Target, a YokE-like PH domain-containing protein from a Chloroflexota bacterium: MSNFTKKQLGKWELIYDELIFGIKLPLKESNSWFLGDKHGIIAIFNEDEILYVLGTENIGKTINNIIKGINVGDFRKMLAIVEFNLSGNNIESKILKGTLATKIDKKISTFSFSISQAPKQHLKRLSEAFNVVSDSTYGGPTVKSNISIDSLPS

Starting design, a 92-residue minibinder: NEIEKAEKILEKLQKKYGIPSEIAKELRRILRPLVKKGGEDKETVDELKELLREIVRSLFFHHHHFHSNDDTDIPDLLAELLEAMKELIEKQ

Here is the predicted structure of the unmutated complex.
């Protein structure tokens, strides 16, 4: 059960709407090379489907790392669990190399993103709340109720 | 060619989607140094990145607050501008 509704976002509801319903850019280096080291919130989409929301202290580095398939934390892990039925130990090593990593990178290349600025001290709590409110495919309460705790990113 | 493409896109973004004229003027000013030095002029590249970030913020603001039907091509125009600028700094 969600512990947080859209109305409980209060003043952050405007940022949520801007992030979720605003302009989306394909996840490509041509759309991210100019992004700076500002902190903020990133939402990732498959067309109109909200896949994941994450807060970061460096928007540009995080988006580039997602595109290049390096140092992507919970988003990449959850994608692998949900879309490729990956489970068990050593998920992190399995998703960074070989044919599985190539399949994951190819799937990510079809996604898009949006960004918003948010205060640095609220990045984690806002991104967690936004995943809950949107019930995102890889970060929301539905997916978390359906998978093993041992497979969830910490 | 990238300059001509960028100037056409900026004119449309400025006239139809209301990006601030000062931002468009500053971006046009740095296009010639970018053609000459590309990515070697780090200060100009940093200025370009900041101007592009300001353009993106202005377009998100316009899209969110004005809800114009004419803004259906904004993602495509922005993507073309971003690609053209990336090519300018990677030439040389």
């Amino acid at each position: 059960m969600s512990n947080f509704t859209k109305k409980q976002l209060g003043k952050w509801e405007l940022i949520y709407d801007e992030l979720i319903f605003g302009i989306k850019l394909p996840l490509k280096e041509s759309n991210s090379w100019f992004l700076g080291d500002k902190h903020g919130i990133i939402a990732i989409f498959n067309e109109d489907e909200i896949l994941y929301v994450l807060g970061t202290e460096n928007i540009g580095k995080t988006i580039n790392n997602i595109i290049k398939g390096i140092n992507v934390g919970d988003f990449r892990k959850m994608l692998a669990i949900v879309e490729f039925n990956l489970s068990g130990n050593n998920i992190e090593s399995k998703i960074l190399k070989g044919t599985l990593a190539t399949k994951i990178d190819k799937k990510i290349s079809t996604f898009s993103f949006s960004i918003s600025q948010a205060p640095k001290q609220h990045l984690k709590r806002l991104s967690e709340a936004f995943n809950v409110v949107s019930d995102s495919t890889y970060g929301g309460p539905t997916v978390k109720s359906n998978i093993s705790i041992d497979s969830l990113p910490s | 060619n990238e300059i001509e493409k960028a100037e056409k896109i900026l004119e449309k973004l400025q006239k139809k989607y209301g990006i601030p004229s000062e931002i468009a003027k500053e971006l046009r000013r740095i296009l010639r140094p970018l053609v000459k030095k590309g990515g070697e002029d780090k200060e100009t590249v940093d200025e370009l990145k900041e101007l592009l970030r300001e353009i993106v913020r202005s377009l998100f603001f316009h899209h969110h607050h004005f809800h114009s039907n004419d803004d259906t091509d904004i993602p495509d125009l922005l993507a073309e501008l971003l690609e053209a600028m990336k090519e300018l700094i990677e030439k040389q």

The site lay mainly along the target's loops, from Gly22 to Leu25 and around Trp33 and Phe34, with helical Glu29 and Ser30 between them. The binder faced it with helices 3 and 4. All structures and binding outcomes here came from computational prediction, not from measurement. Each mutant was compared with the baseline, the best design up to that point.

## Mutant 1: K86Y

K86Y ranked higher than the starting design and became the baseline. In binder helix 4, Lys86 had rested against the target's Glu29, Ser30 and Trp33. Tyrosine kept those contacts and added a hydrogen bond to Glu29, its ring and hydroxyl plausibly suiting this partly aromatic, partly polar patch. Elsewhere, binder Val45 reached Trp33 and Glu83 formed a salt bridge with target Lys28, while Arg53, Leu82 and Met85 lost some contact.

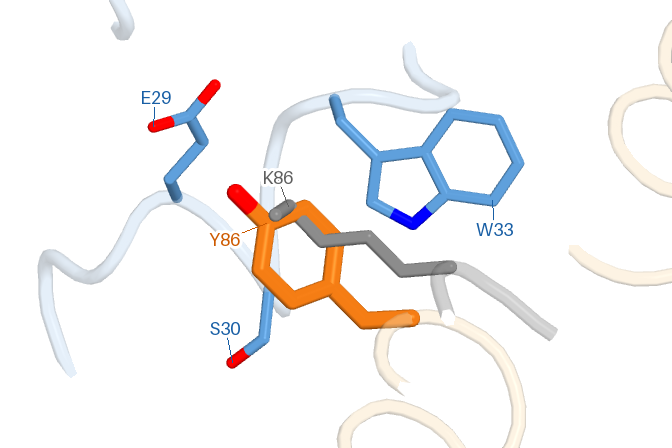
K86Y beside target Glu29, Ser30 and Trp33, with the old side chain gray, the new one orange and target residues blue. Each close-up shows one of several predicted models, with close polar atoms joined by dashes; the text goes by what most predictions agree on, which may be fewer bonds.

## Mutant 2: I9L, F60Q

Predicted affinity was higher with I9L and F60Q, and both were carried forward. Position 9, in helix 1, made no lasting target contact either way. In helix 3, Phe60 had touched target Glu18, Gly22 and Ile23, whereas glutamine touched only Ile23. The contacts did not explain the gain, and neither edit was tested alone.

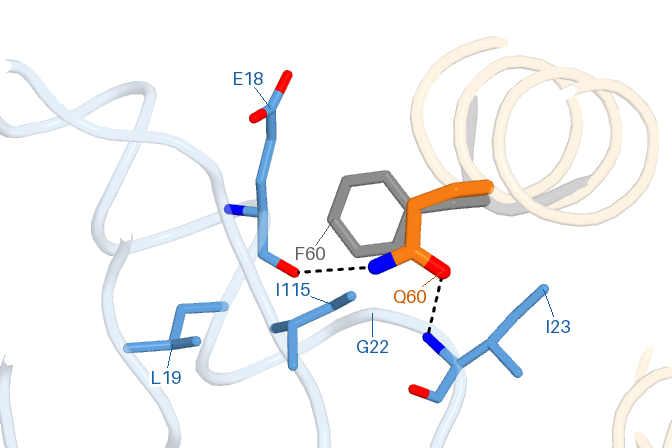
F60Q near target Glu18, Gly22 and Ile23.

## Mutant 3: L82A

L82A was a poorer predicted binder and was dropped. Leu82, in helix 4, had nestled against target Leu25, Asn31 and Phe34. Alanine kept Phe34 and gained a backbone hydrogen bond to Trp33, but lost the other partners. Its methyl group probably left this largely hydrophobic space underfilled.

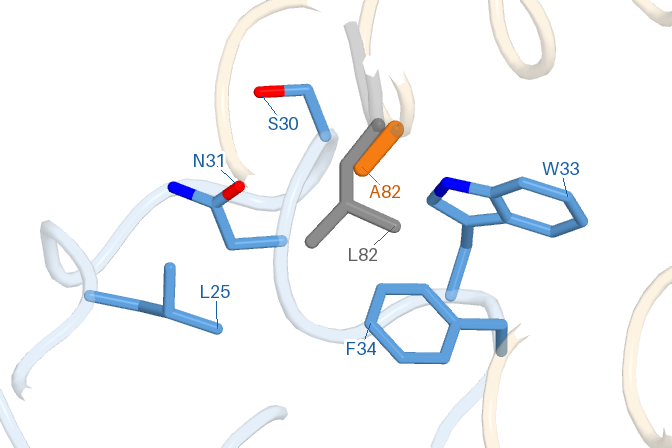
L82A among target Leu25, Asn31, Trp33 and Phe34.

## Mutant 4: E83L

E83L ranked far lower, leaving the baseline unchanged. Glu83, in helix 4, had formed the salt bridge with target Lys28, which uncharged leucine cannot make. That loss may have mattered, but the mutant could not be placed reliably on the target, so its contacts were unknown.

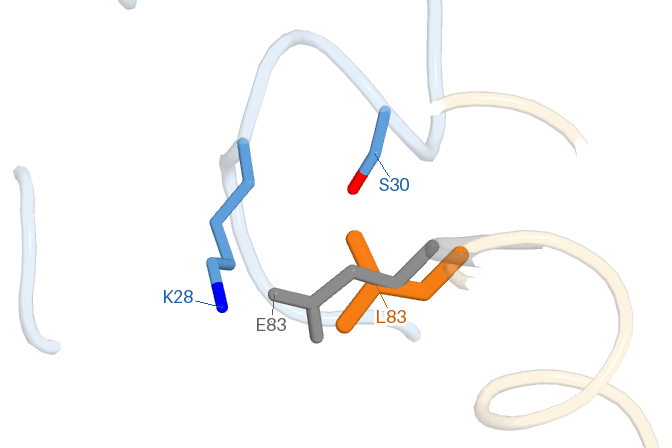
E83L near target Lys28 and Ser30, laid onto the baseline's pose.

## Mutant 5: L48W, R53K, I74E

Together, L48W, R53K and I74E were predicted to be severely damaging and were discarded. Binder Leu48 had touched target Trp33, Arg53 had hydrogen-bonded to the Phe34 backbone, and Ile74 had met Ile23. No dependable binding mode emerged. Crowding by tryptophan, lysine's shorter reach or a charge beside Ile23 could each have contributed.

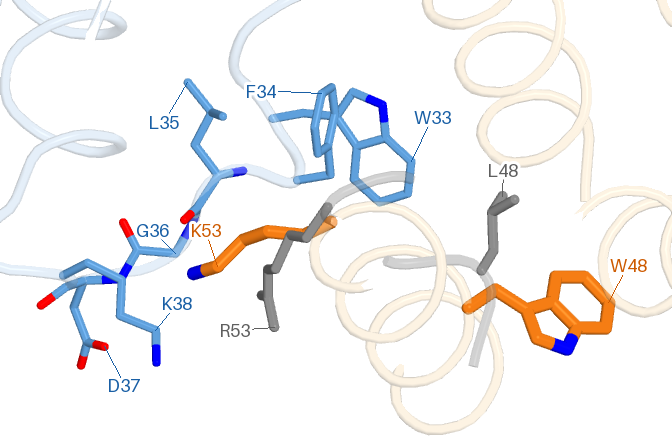
R53K and L48W near target Trp33 and Phe34, laid onto the baseline's pose.

## Mutant 6: S68R, P75Q, I89V

The predicted effect of S68R, P75Q and I89V was positive, making this mutant the baseline. In helix 4, Pro75 had touched target Ile23; glutamine also reached Lys24 and hydrogen-bonded to its backbone. Valine at 89 preserved isoleucine's contact with target Trp33, and loop position 68 engaged the target with neither side chain. The new hydrogen bond was a plausible cause, though no mutant isolated it.

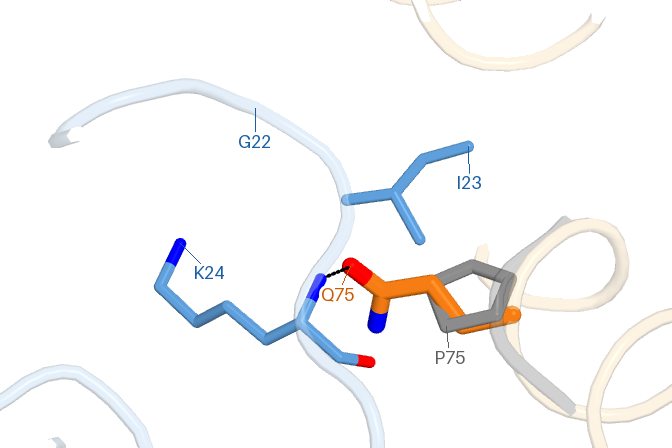
P75Q beside target Gly22, Ile23 and Lys24.

## Mutant 7: L82A

Repeated on the new baseline, L82A again ranked lower and was not kept. Alanine once more traded leucine's contacts with target Leu25 and Asn31 for a backbone hydrogen bond to Trp33, and binder Val45 lost Trp33. Fresh contacts by binder Arg53 and Glu83 apparently could not make up for the missing bulk.

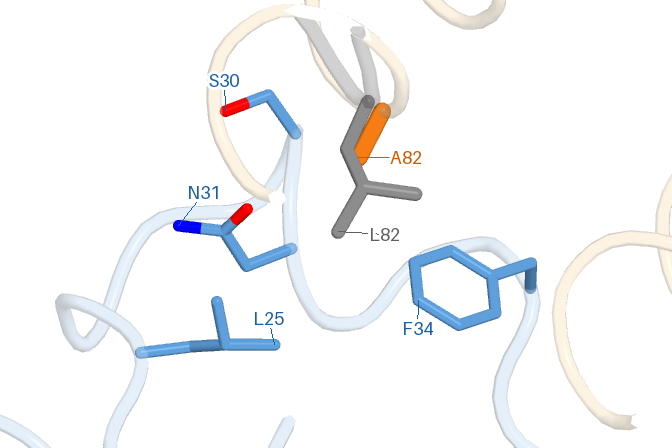
L82A near target Leu25, Asn31 and Phe34.

## Mutant 8: D41E, V56H

Predicted affinity was far lower with D41E and V56H, so the baseline stood. Asp41, in a binder loop, had no persistent target partner, while Val56 in helix 3 had lain against target Phe34. The mutant's placement was uncertain. Larger, more polar histidine may have fitted poorly there, although D41E could not be excluded.

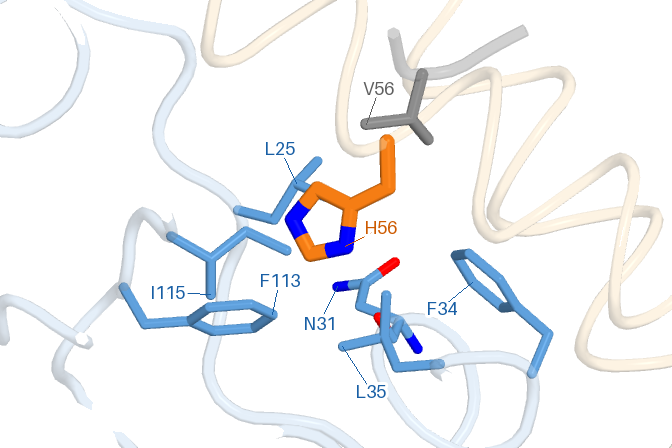
V56H near target Leu25, Phe34 and Leu35, laid onto the baseline's pose.

## Mutant 9: L59K, A79L

L59K with A79L gave a much poorer predicted binder, which was set aside. Leu59 in helix 3 had only grazed target Ile23, as Ala79 in helix 4 had grazed Leu25 and Asn31. Such light contacts did not explain why no convincing complex was found; added charge or bulk might have disturbed the binder's own packing.

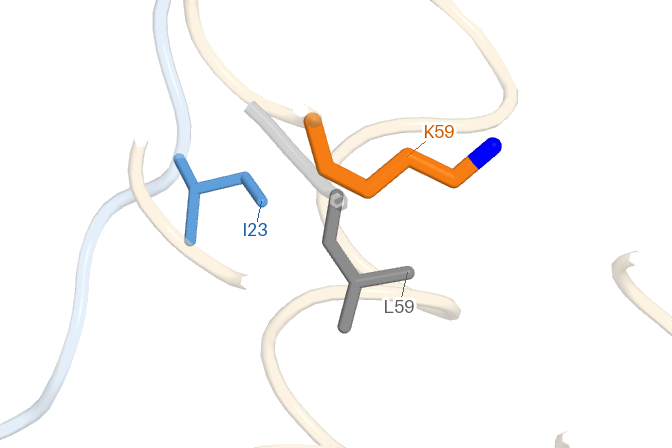
L59K near target Ile23, laid onto the baseline's pose.

## Mutant 10: E50A, V56H, I74M

The combination of E50A, V56H and I74M ranked far lower and was abandoned. Glu50 in helix 3 had not engaged the target, whereas Val56 and Ile74 had covered target Phe34 and Ile23, respectively. The model could not settle on an arrangement. V56H recurred from mutant 8, strengthening suspicion of histidine without isolating it.

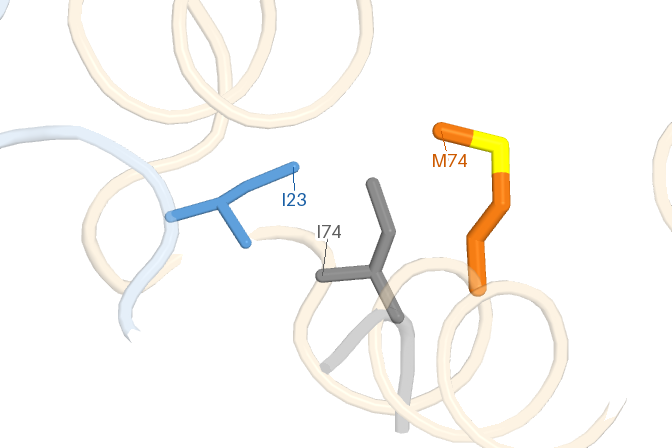
I74M beside target Ile23, laid onto the baseline's pose.

## Mutant 11: A79S

A79S was predicted to be tolerated, ranking about level with the baseline, and was not adopted. Like alanine, serine only brushed target Leu25 and Asn31, and it also skimmed Pro26. A small side chain, polar or not, seemed acceptable here.

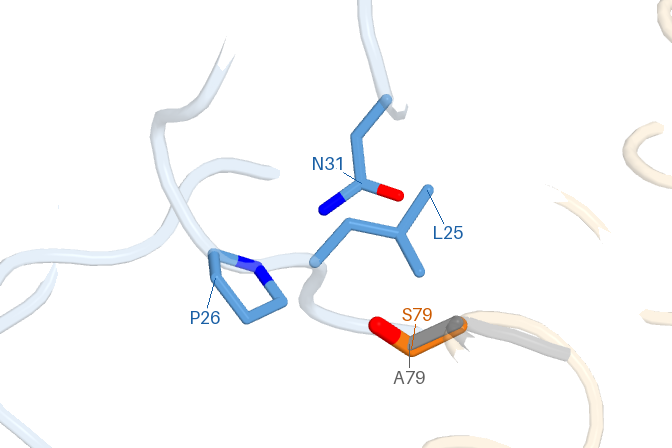
A79S near target Leu25, Pro26 and Asn31.

## Mutant 12: V56P, H63F

V56P and H63F had a strongly negative predicted effect, and neither was retained. In helix 3, Val56 had met target Phe34, and His63 had lain over Gly22 and Ile23. No trustworthy complex resulted. Proline, lacking a backbone amide hydrogen, may have distorted the helix, while phenylalanine removed histidine's polarity.

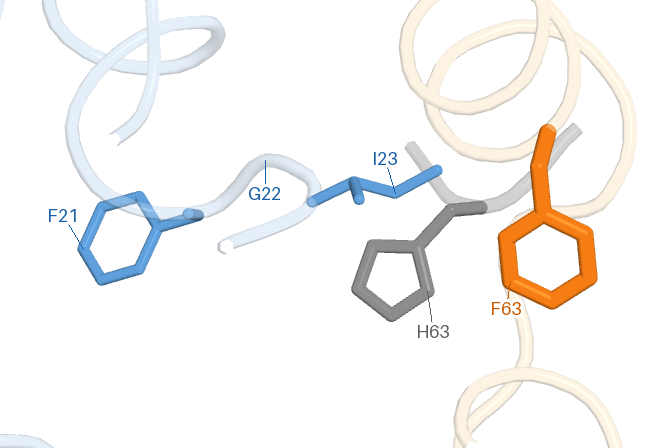
H63F near target Phe21, Gly22 and Ile23, laid onto the baseline's pose.

## Mutant 13: K49L, L78N

With K49L and L78N, predicted affinity was much lower, and the baseline remained. Lys49 in helix 3 had stretched along target Trp33 and Phe34; Leu78 in helix 4 had bridged Ile23 and Leu25. The mutant's position was unresolved. Branched leucine may not have matched lysine's flexible chain, or polar asparagine may have spoiled a hydrophobic contact.

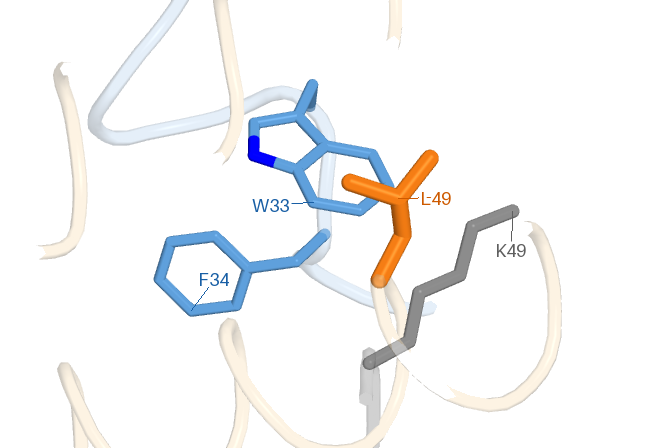
K49L beside target Trp33 and Phe34, laid onto the baseline's pose.

## Mutant 14: Q60S, L82I

The mutant carrying Q60S and L82I ranked lower and was passed over. In the baseline, Gln60 by now hydrogen-bonded to the backbones of target Glu18 and Ile23 and leaned on Gly22 and Ile23. Shorter serine kept only the Ile23 hydrogen bond. Isoleucine at 82 held target Leu25 and Phe34 but lost Asn31. Either loss could have accounted for the decline.

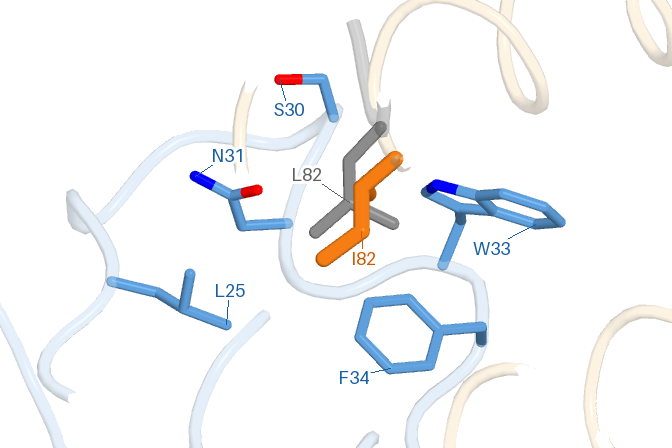
L82I among target Leu25, Asn31 and Phe34.

## Mutant 15: L51V

L51V left predicted affinity essentially unchanged and was not carried forward. Neither leucine nor valine at this helix 3 position held a contact with the target, and the binder apparently accommodated the smaller hydrophobic side chain.

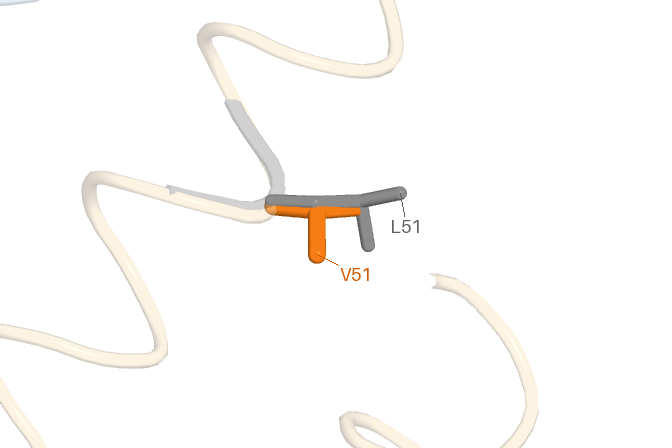
L51V, with no target residue close enough to be drawn.

## Mutant 16: L52E, R53V, L82I

L52E, R53V and L82I were predicted to be highly damaging and were rejected. Binder Leu52, Arg53 and Leu82 had all converged on target Phe34. The prediction gave no reliable geometry, but glutamate would put a charge beside that ring, and valine could not replace arginine's hydrogen bonding. The individual effects could not be separated.

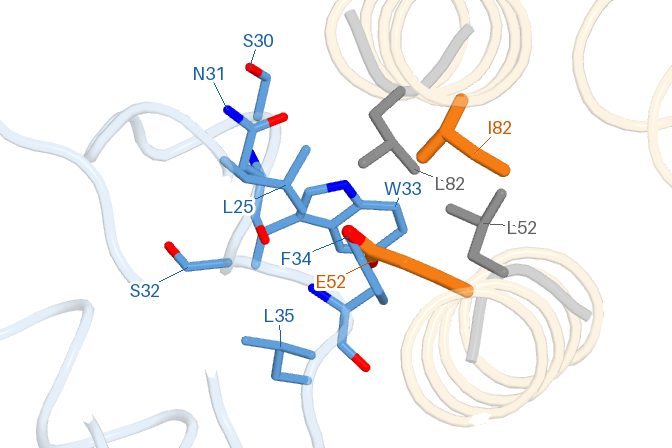
L82I and L52E near target Leu25, Trp33 and Phe34, laid onto the baseline's pose.

## The final design

Mutant 6 was the best overall, carrying I9L, F60Q, S68R, P75Q, K86Y and I89V. It ranked far higher than the starting design, with a confidently predicted interface.

Final sequence: NEIEKAEKLLEKLQKKYGIPSEIAKELRRILRPLVKKGGEDKETVDELKELLREIVRSLQFHHHHFHRNDDTDIQDLLAELLEAMYELVEKQ

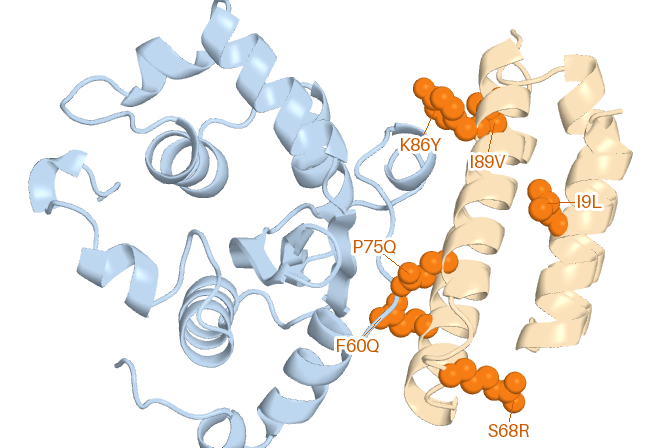
The final complex, with the target pale blue, the binder pale orange and side chains that differ from the start as orange spheres.

The predictions favored hydrophobic cover for the target's Trp33 and Phe34, supplied by binder Val45, Leu48, Leu52, Val56, Leu82, Val89 and the chain of Lys49. Binder Ile74, Leu78 and His63 covered target Ile23, with Leu78 also reaching Leu25. Single edits supported tyrosine over lysine at 86, leucine over alanine at 82, and glutamate over leucine at 83, although the Glu83 salt bridge was not among the final contacts.

Around this core, the favored design used long polar side chains to reach the target's backbone: Arg53 to Phe34, Gln60 to Glu18 and Ile23, and Gln75 to Lys24. Valine at 51 and serine at 79 were predicted to be neutral. On the less certain evidence of combined edits, the predictions argued against charged or polar replacements at binder positions 52, 74 and 78, histidine or proline at 56, and shorter side chains at 53 and 60.